# Mutating a minibinder against a Jeongeupia phage tail assembly protein

Target, a phage tail assembly protein from Jeongeupia: MNEAMDMHADQSPLEALIDELDNLSIDANGRLNLALNTPLEDEDGNPVSVLVFRRDPCAGDLRDAKVQNLIAGKADDVLALLGRLCGLPLPRIRKLDLGDMATASLVIGCFFVPGRRTGKK

Starting binder, 78 residues: MSKKEEDNLSIARIVFALPIRYVDLREDPDVDLEEVEREFEEVKRMAREVRAPPVTKKVLAYFLDAVQELIEERRRQQ

Here is the predicted structure of the unmutated complex.
């Protein structure tokens, strides 16, 4: 049963992801946490088992990303943004499990594309 | 790379392409709408072909609908 999948009623895409995926949560500071399937290491070699989104992305974060590179199969623009938001350098974030990367990417998309408003106007 | 890994990579690529153009459509009066439309058709094909959990497919469809609405709005303003 996927009650959290009813996005047309009153639920944002981010809320739907948090409800359906058990590795997403909001911490006490209001920041989104992604529990990693495959832990990473920070610059000091300390284990990182949770990505904490330290800030929301903004339009400027997309400035140098190229849609044609993404269509061609290159993911470095995704990883660079993730690293900036979570405080990890690109060589470390490149080790991200592809499932964790897919989930993180969906989260980022939710910040740019606002929820649908039903019946308003 | 396994089929599951390929699908996850495709999800990441699709998801990032959409917000880039969503922001462009909202904020850049000089955006090349024909180029955006061509790219969007390719992104829609990729989203149709990717295998993903149901919640992921719904979120992708939501993003596609939002971009489609902005494209249509920009076309009406011409």
């Amino acid at each position: 049963m996927n009650e959290a999948m009813d996005m047309h009623a009153d639920q944002s895409p981010l809320e739907a992801l948090i409800d359906e995926l058990d590795n997403l949560s909001i911490d006490a500071n209001g920041r989104l946490n992604l529990a990693l399937n495959t832990p990473l290491e920070d610059e000091d070699g300390n284990p990182v088992s949770v990505l904490v989104f330290r800030r929301d992305p903004c339009a400027g974060d997309l400035r140098d990303a190229k849609v044609q590179n993404l269509i061609a199969g290159k993911a470095d623009d995704v990883l660079a943004l993730l690293g900036r938001l979570c405080g990890l350098p690109l060589p470390r974030i490149r080790k991200l499990d592809l499932g964790d990367m897919a989930t993180a990417s969906l989260v980022i998309g939710c910040f740019f594309v606002p929820g649908r408003r039903t019946g308003k106007k | 790379m396994s089929k599951k890994e390929e699908d996850n990579l495709s999800i990441a690529r699709i998801v990032f392409a959409l917000p880039i153009r969503y922001v462009d459509l909202r904020e850049d009066p000089d955006v090349d709408l024909e180029e955006v439309e061509r790219e969007f058709e390719e992104v829609k094909r990729m989203a149709r072909e990717v295998r993903a959990p149901p919640v992921t497919k719904k979120v992708l469809a939501y993003f596609l609908d939002a971009v489609q609405e902005l494209i249509e709005e920009r076309r009406r303003q011409q």

Every structure and effect on binding described here came from computation, not experiment.

## N8R+A17L+K58R

The starting binder served as the current lead. Its N8 touched target L98, G99 and A102, its A17 touched target V67, and its K58 hydrogen-bonded to the backbone of target M5. The N8R+A17L+K58R mutant was classified as affinity-reducing in the prediction. L17 added target L70 and I71, but R8 lost A102, and R58 traded M5 for a salt bridge with target E20. No single mutation could be blamed.

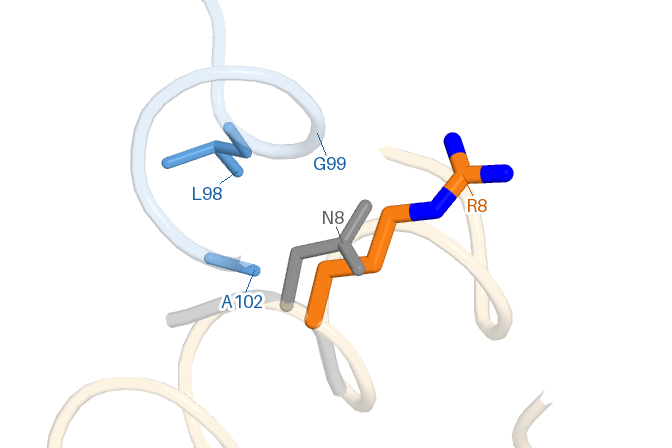
N8R beside target L98, G99 and A102, with the old side chain gray, the new one orange and target residues blue. These views use one predicted model apiece and draw its polar contacts as dashes; the description keeps to bonds found in a majority of the models.

## K58Y

Binder K58 both rested against and hydrogen-bonded to target M5. Carrying K58Y, the binder was predicted to roughly match the current lead. The tyrosine lay against target H8 and A16, perhaps compensating for the lost bond. The lead was unchanged.

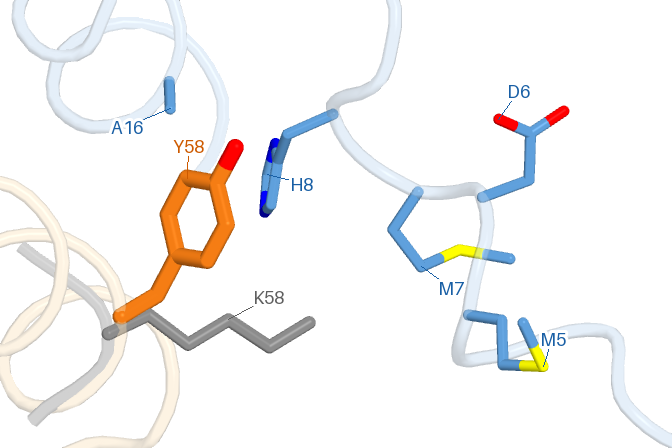
K58Y with target M5, H8 and A16.

## E27G

Binder E27 only grazed target A59. In predicted binding, E27G probably underperformed the current lead. Glycine made no lasting contact, and binder Y22 lost target F112. The contacts explained little, though glycine may have destabilized helix 1.

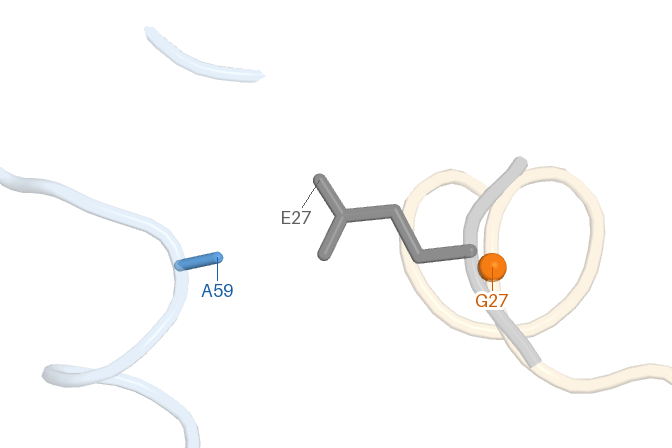
E27G near target A59.

## N8Y+I11M+Y22V

Binder N8 touched target L98, G99 and A102, I11 met target A102 and L106, and Y22 covered target F112, V113 and P114. The binder bearing N8Y+I11M+Y22V was expected to stick far worse than the current lead. Y8 kept its neighbors, but M11 disengaged and V22 only brushed F112. Binder R13 also lost its hydrogen bonds to the backbone of target L70 and I71. These losses plausibly added up.

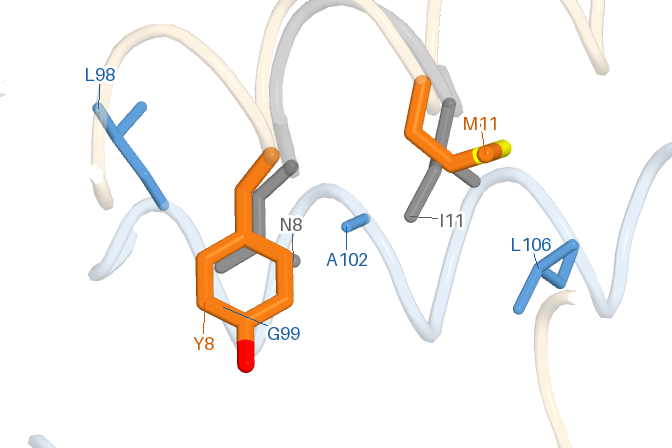
N8Y and I11M with target L98, G99, A102 and L106.

## A12L

Binder A12 sat against target M101. The computed call for A12L was that binding went down. Leucine still touched M101, but neighboring binder R13 lost both backbone hydrogen bonds, suggesting that the extra bulk shifted helix 1.

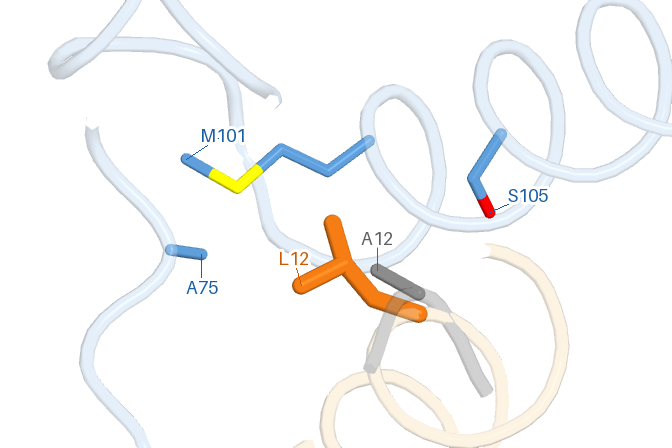
A12L with target A75, M101 and S105.

## N8Y+I11F+A17E

On helix 1, binder N8 and I11 shared target A102, while A17 touched target V67. Engineered into the current lead, N8Y+I11F+A17E was predicted to loosen binding greatly. No reliable bound arrangement emerged, so the contacts offered no explanation. Crowding by two rings, or a charge beside nonpolar V67, might have contributed.

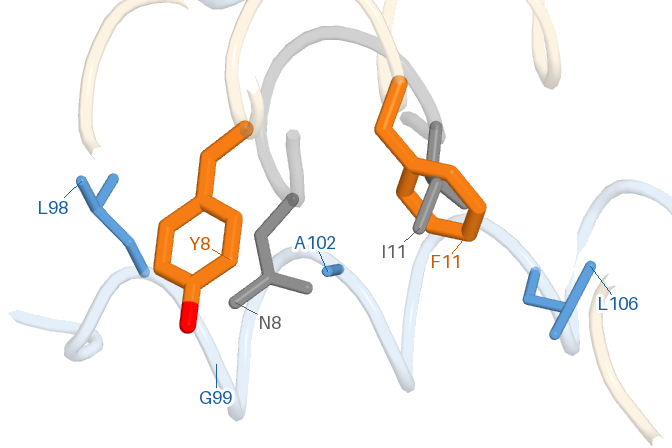
N8Y and I11F with target L98, G99, A102 and L106.

## Y22F

Binder Y22 lay across target F112, V113 and P114. The prediction classed Y22F as affinity-reducing. Phenylalanine kept F112 and V113 but lost P114, so the hydroxyl probably helped the ring reach along this stretch of the target.

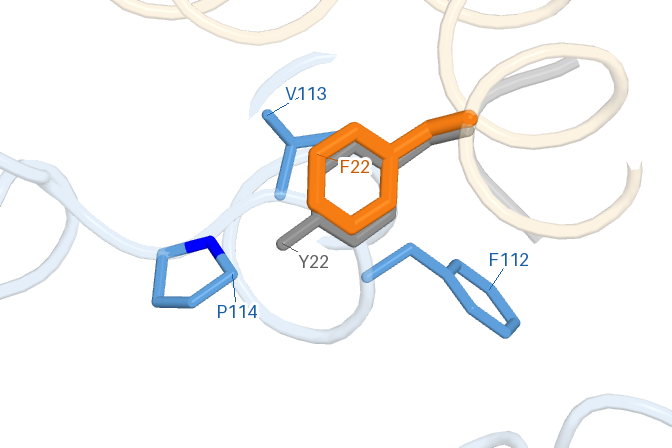
Y22F with target F112, V113 and P114.

## Y22H

The current lead still had Y22 against target F112, V113 and P114. With Y22H, the binder was predicted to underperform it. Histidine retained only V113, its smaller, more polar ring apparently covering too little of this hydrophobic patch.

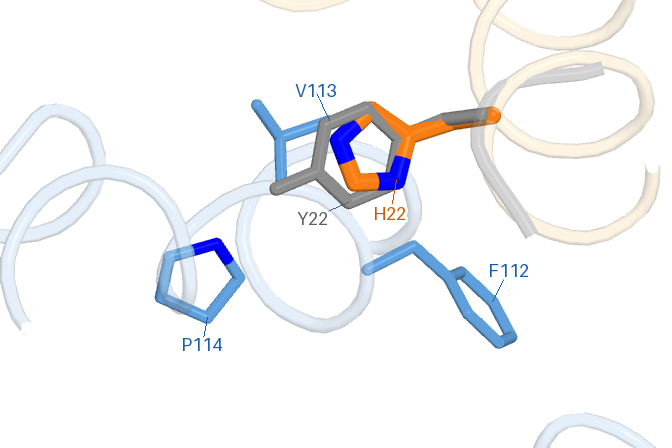
Y22H with target F112, V113 and P114.

## E5D+E42Q+V55I

Binder E5 touched target L98, E42 skimmed target I71, and V55 met target A16, L17, E20 and L21. The set E5D+E42Q+V55I outperformed the current lead in predicted binding and replaced it. D5 kept L98, Q42 settled against I71, and I55 retained only A16 and E20. Neutral glutamine may have suited the isoleucine better than glutamate, but no mutation was tested alone.

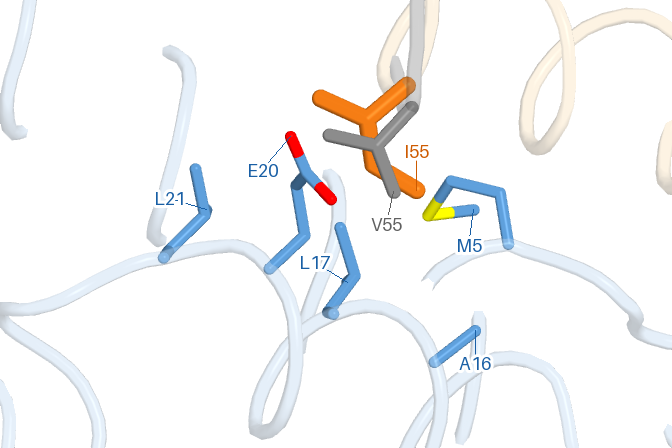
V55I with target A16, L17, E20 and L21.

## A12G+F16Y+Y62W

Binder A12 touched target M101, and F16 nestled among target L62, L70, D77, V78, L81 and I108. Binder Y62 met target M7 and P13 and hydrogen-bonded to the backbone of target P114 and G115. The A12G+F16Y+Y62W mutant was modelled as sticking far worse than the current lead. G12 hardly reached the target, Y16 lost L62, L81 and I108, and W62 kept only P13. A hydroxyl may have fitted the largely nonpolar pocket poorly, though all three sites deteriorated.

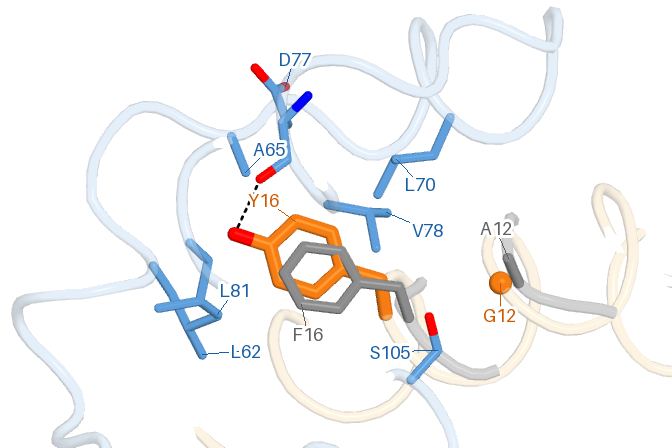
F16Y and A12G with target L62, L70, V78, L81 and S105.

## I11W+A17F+E69N

Binder I11 touched target A102, A17 touched target V67, and E69 had no stable partner. For I11W+A17F+E69N, predicted binding fell sharply. W11 moved to target L106, F17 still met only V67, and N69 stayed free. Binder F16, V23 and E39 each lost a contact, hinting that the large rings displaced the binder.

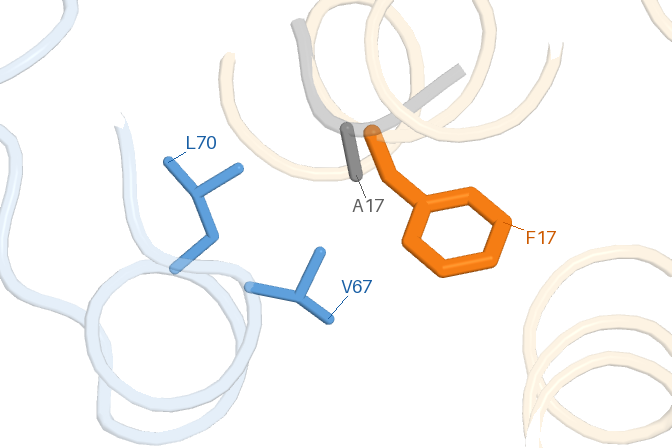
A17F with target V67 and L70.

## V59F

Binder V59, on helix 3, touched target L17 and L106. Introduced into the current lead, V59F was predicted to tighten binding, and this mutant became the lead. Phenylalanine kept L17, gave up L106 and reached target M5, A16 and C110. It probably filled a hydrophobic space that valine had left partly empty.

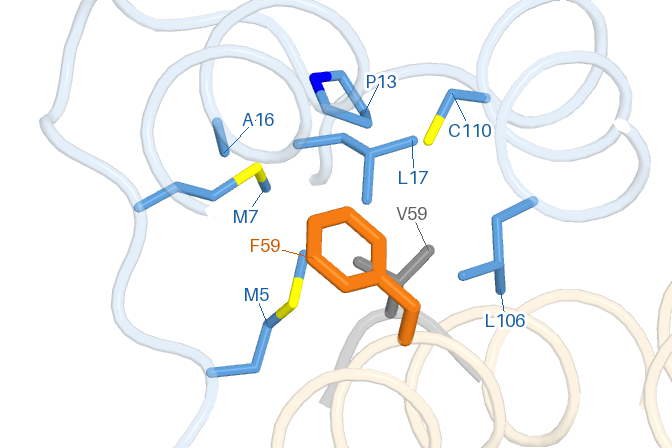
V59F with target M5, A16, L17, L106 and C110.

## I11L+V43Q+K58E

Binder I11, V43 and K58 touched target A102, I71 and M5, respectively. The I11L+V43Q+K58E mutant was computed to be strongly affinity-reducing. L11 kept A102, but E58 disengaged, and both Q43 and binder M46 lost I71. Weaker nonpolar cover of I71 was one possible cause, and an acid near target E20 another.

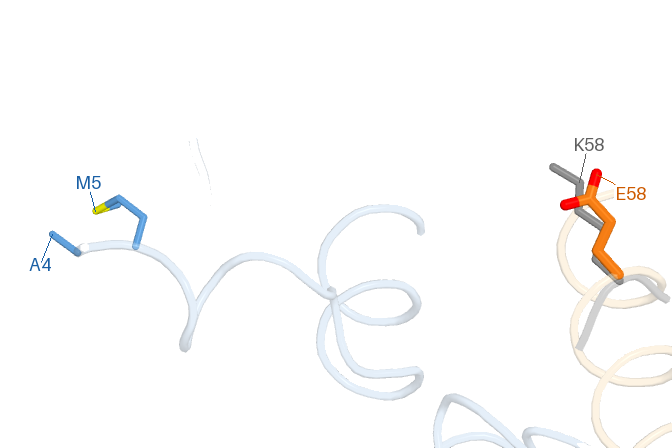
K58E with target A4 and M5.

## E27Y+Y62F+E69Q

Binder E27 and E69 grazed target A59 and R116, respectively. Binder Y62 touched target M5, M7, P13 and V113 and hydrogen-bonded to the backbone of target P114 and R116. Carrying E27Y+Y62F+E69Q, the binder was predicted to roughly equal the current lead, which was retained. Y27 and Q69 made no lasting contacts. F62 lost the hydrogen bonds but kept M5, P13 and V113, suggesting that the ring mattered more than its hydroxyl.

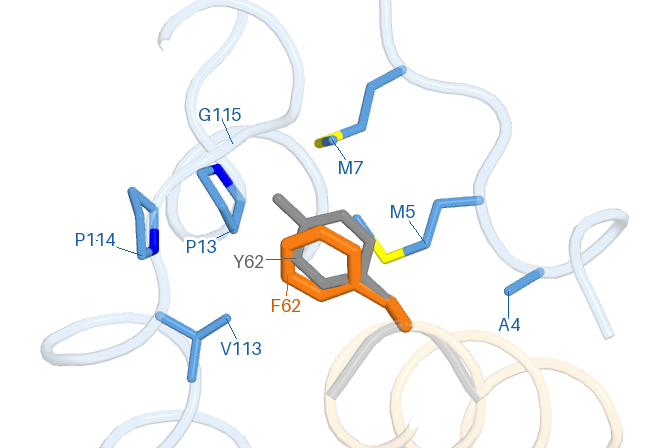
Y62F with target M5, M7, P13, V113, P114 and G115.

## E49A+F59V+Y62H

Binder E49 had no regular partner, while F59 and Y62 shared target M5 and reached target C110 and V113, respectively. In predicted binding, E49A+F59V+Y62H stood far below the current lead. A49 stayed free, V59 touched only target P13 and L106, and H62 just brushed target R116. Undoing V59F probably cost something, and histidine may have deepened the loss.

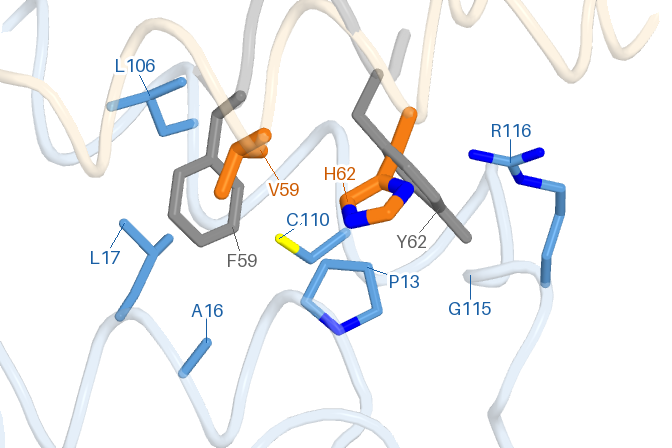
Y62H and F59V with target P13, L17, L106, C110 and R116.

## L9A

Binder L9 rested on target L98. The L9A mutant was expected to stick about as well as the current lead, which stayed in place. Alanine still reached L98, so the longer side chain seemed dispensable. Binder R13 lost its bond to target I71 without evident cost.

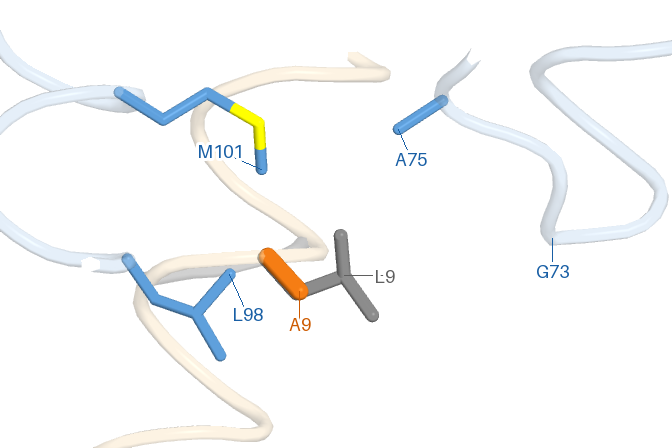
L9A with target L98 and M101.

## L9D+V23F+F63M

Binder L9 touched target L98, V23 met target A59, L62 and F112, and F63 covered target G109, C110 and V113. The computed call for L9D+V23F+F63M was a steep drop in binding. D9 scarcely reached the target, M63 kept only V113, and F23 held its partners while binder Y22 lost F112 and V113. Disrupted aromatic packing and a charge beside L98 were both plausible causes.

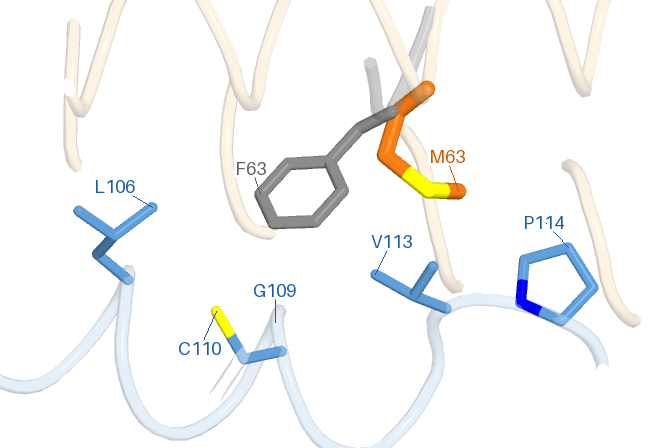
F63M with target G109, C110 and V113.

## The resulting binder

The best design carried E5D+E42Q+V55I+V59F and was predicted to bind far better than the starting binder, with a confidently modelled interface.

Final sequence: MSKKDEDNLSIARIVFALPIRYVDLREDPDVDLEEVEREFEQVKRMAREVRAPPITKKFLAYFLDAVQELIEERRRQQ

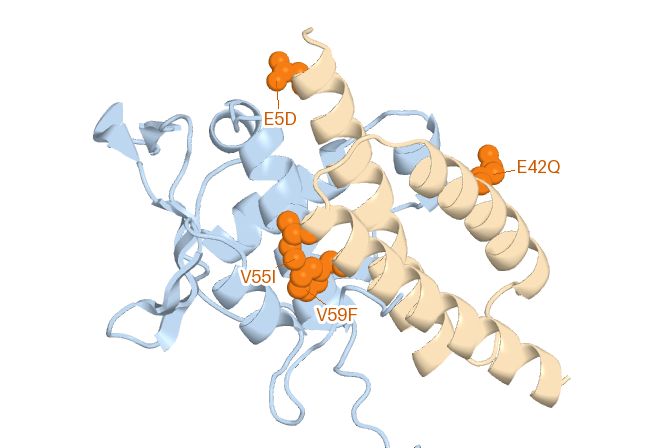
The final complex, with the target pale blue, the binder pale orange and side chains that differ from the start as orange spheres.

## What this target wants

The predictions favored a mostly hydrophobic interface carried by binder helices 1 and 3. Single mutations gave the clearest guidance: phenylalanine at binder position 59 against target M5, A16, L17 and C110, tyrosine at 22 along target F112 to P114, and alanine over leucine at 12.

Combined mutants pointed, less certainly, to keeping binder F16 in the pocket around target L70, V78 and L81, F63 against target G109 and C110, and tyrosine or phenylalanine at 62. The favored design also placed binder Q42, V43 and M46 on target I71, and hydrogen-bonded R13 to the target backbone there. Binder position 9 tolerated alanine, and 58 tolerated tyrosine.

The predictions disfavored a smaller side chain at binder position 22 and, probably, glycine at 27. Larger residues at 8, 11 and 17, tryptophan or histidine at 62, and acids at 9, 17 and 58 appeared only in combinations predicted to bind worse, so they remained suspect without being individually implicated.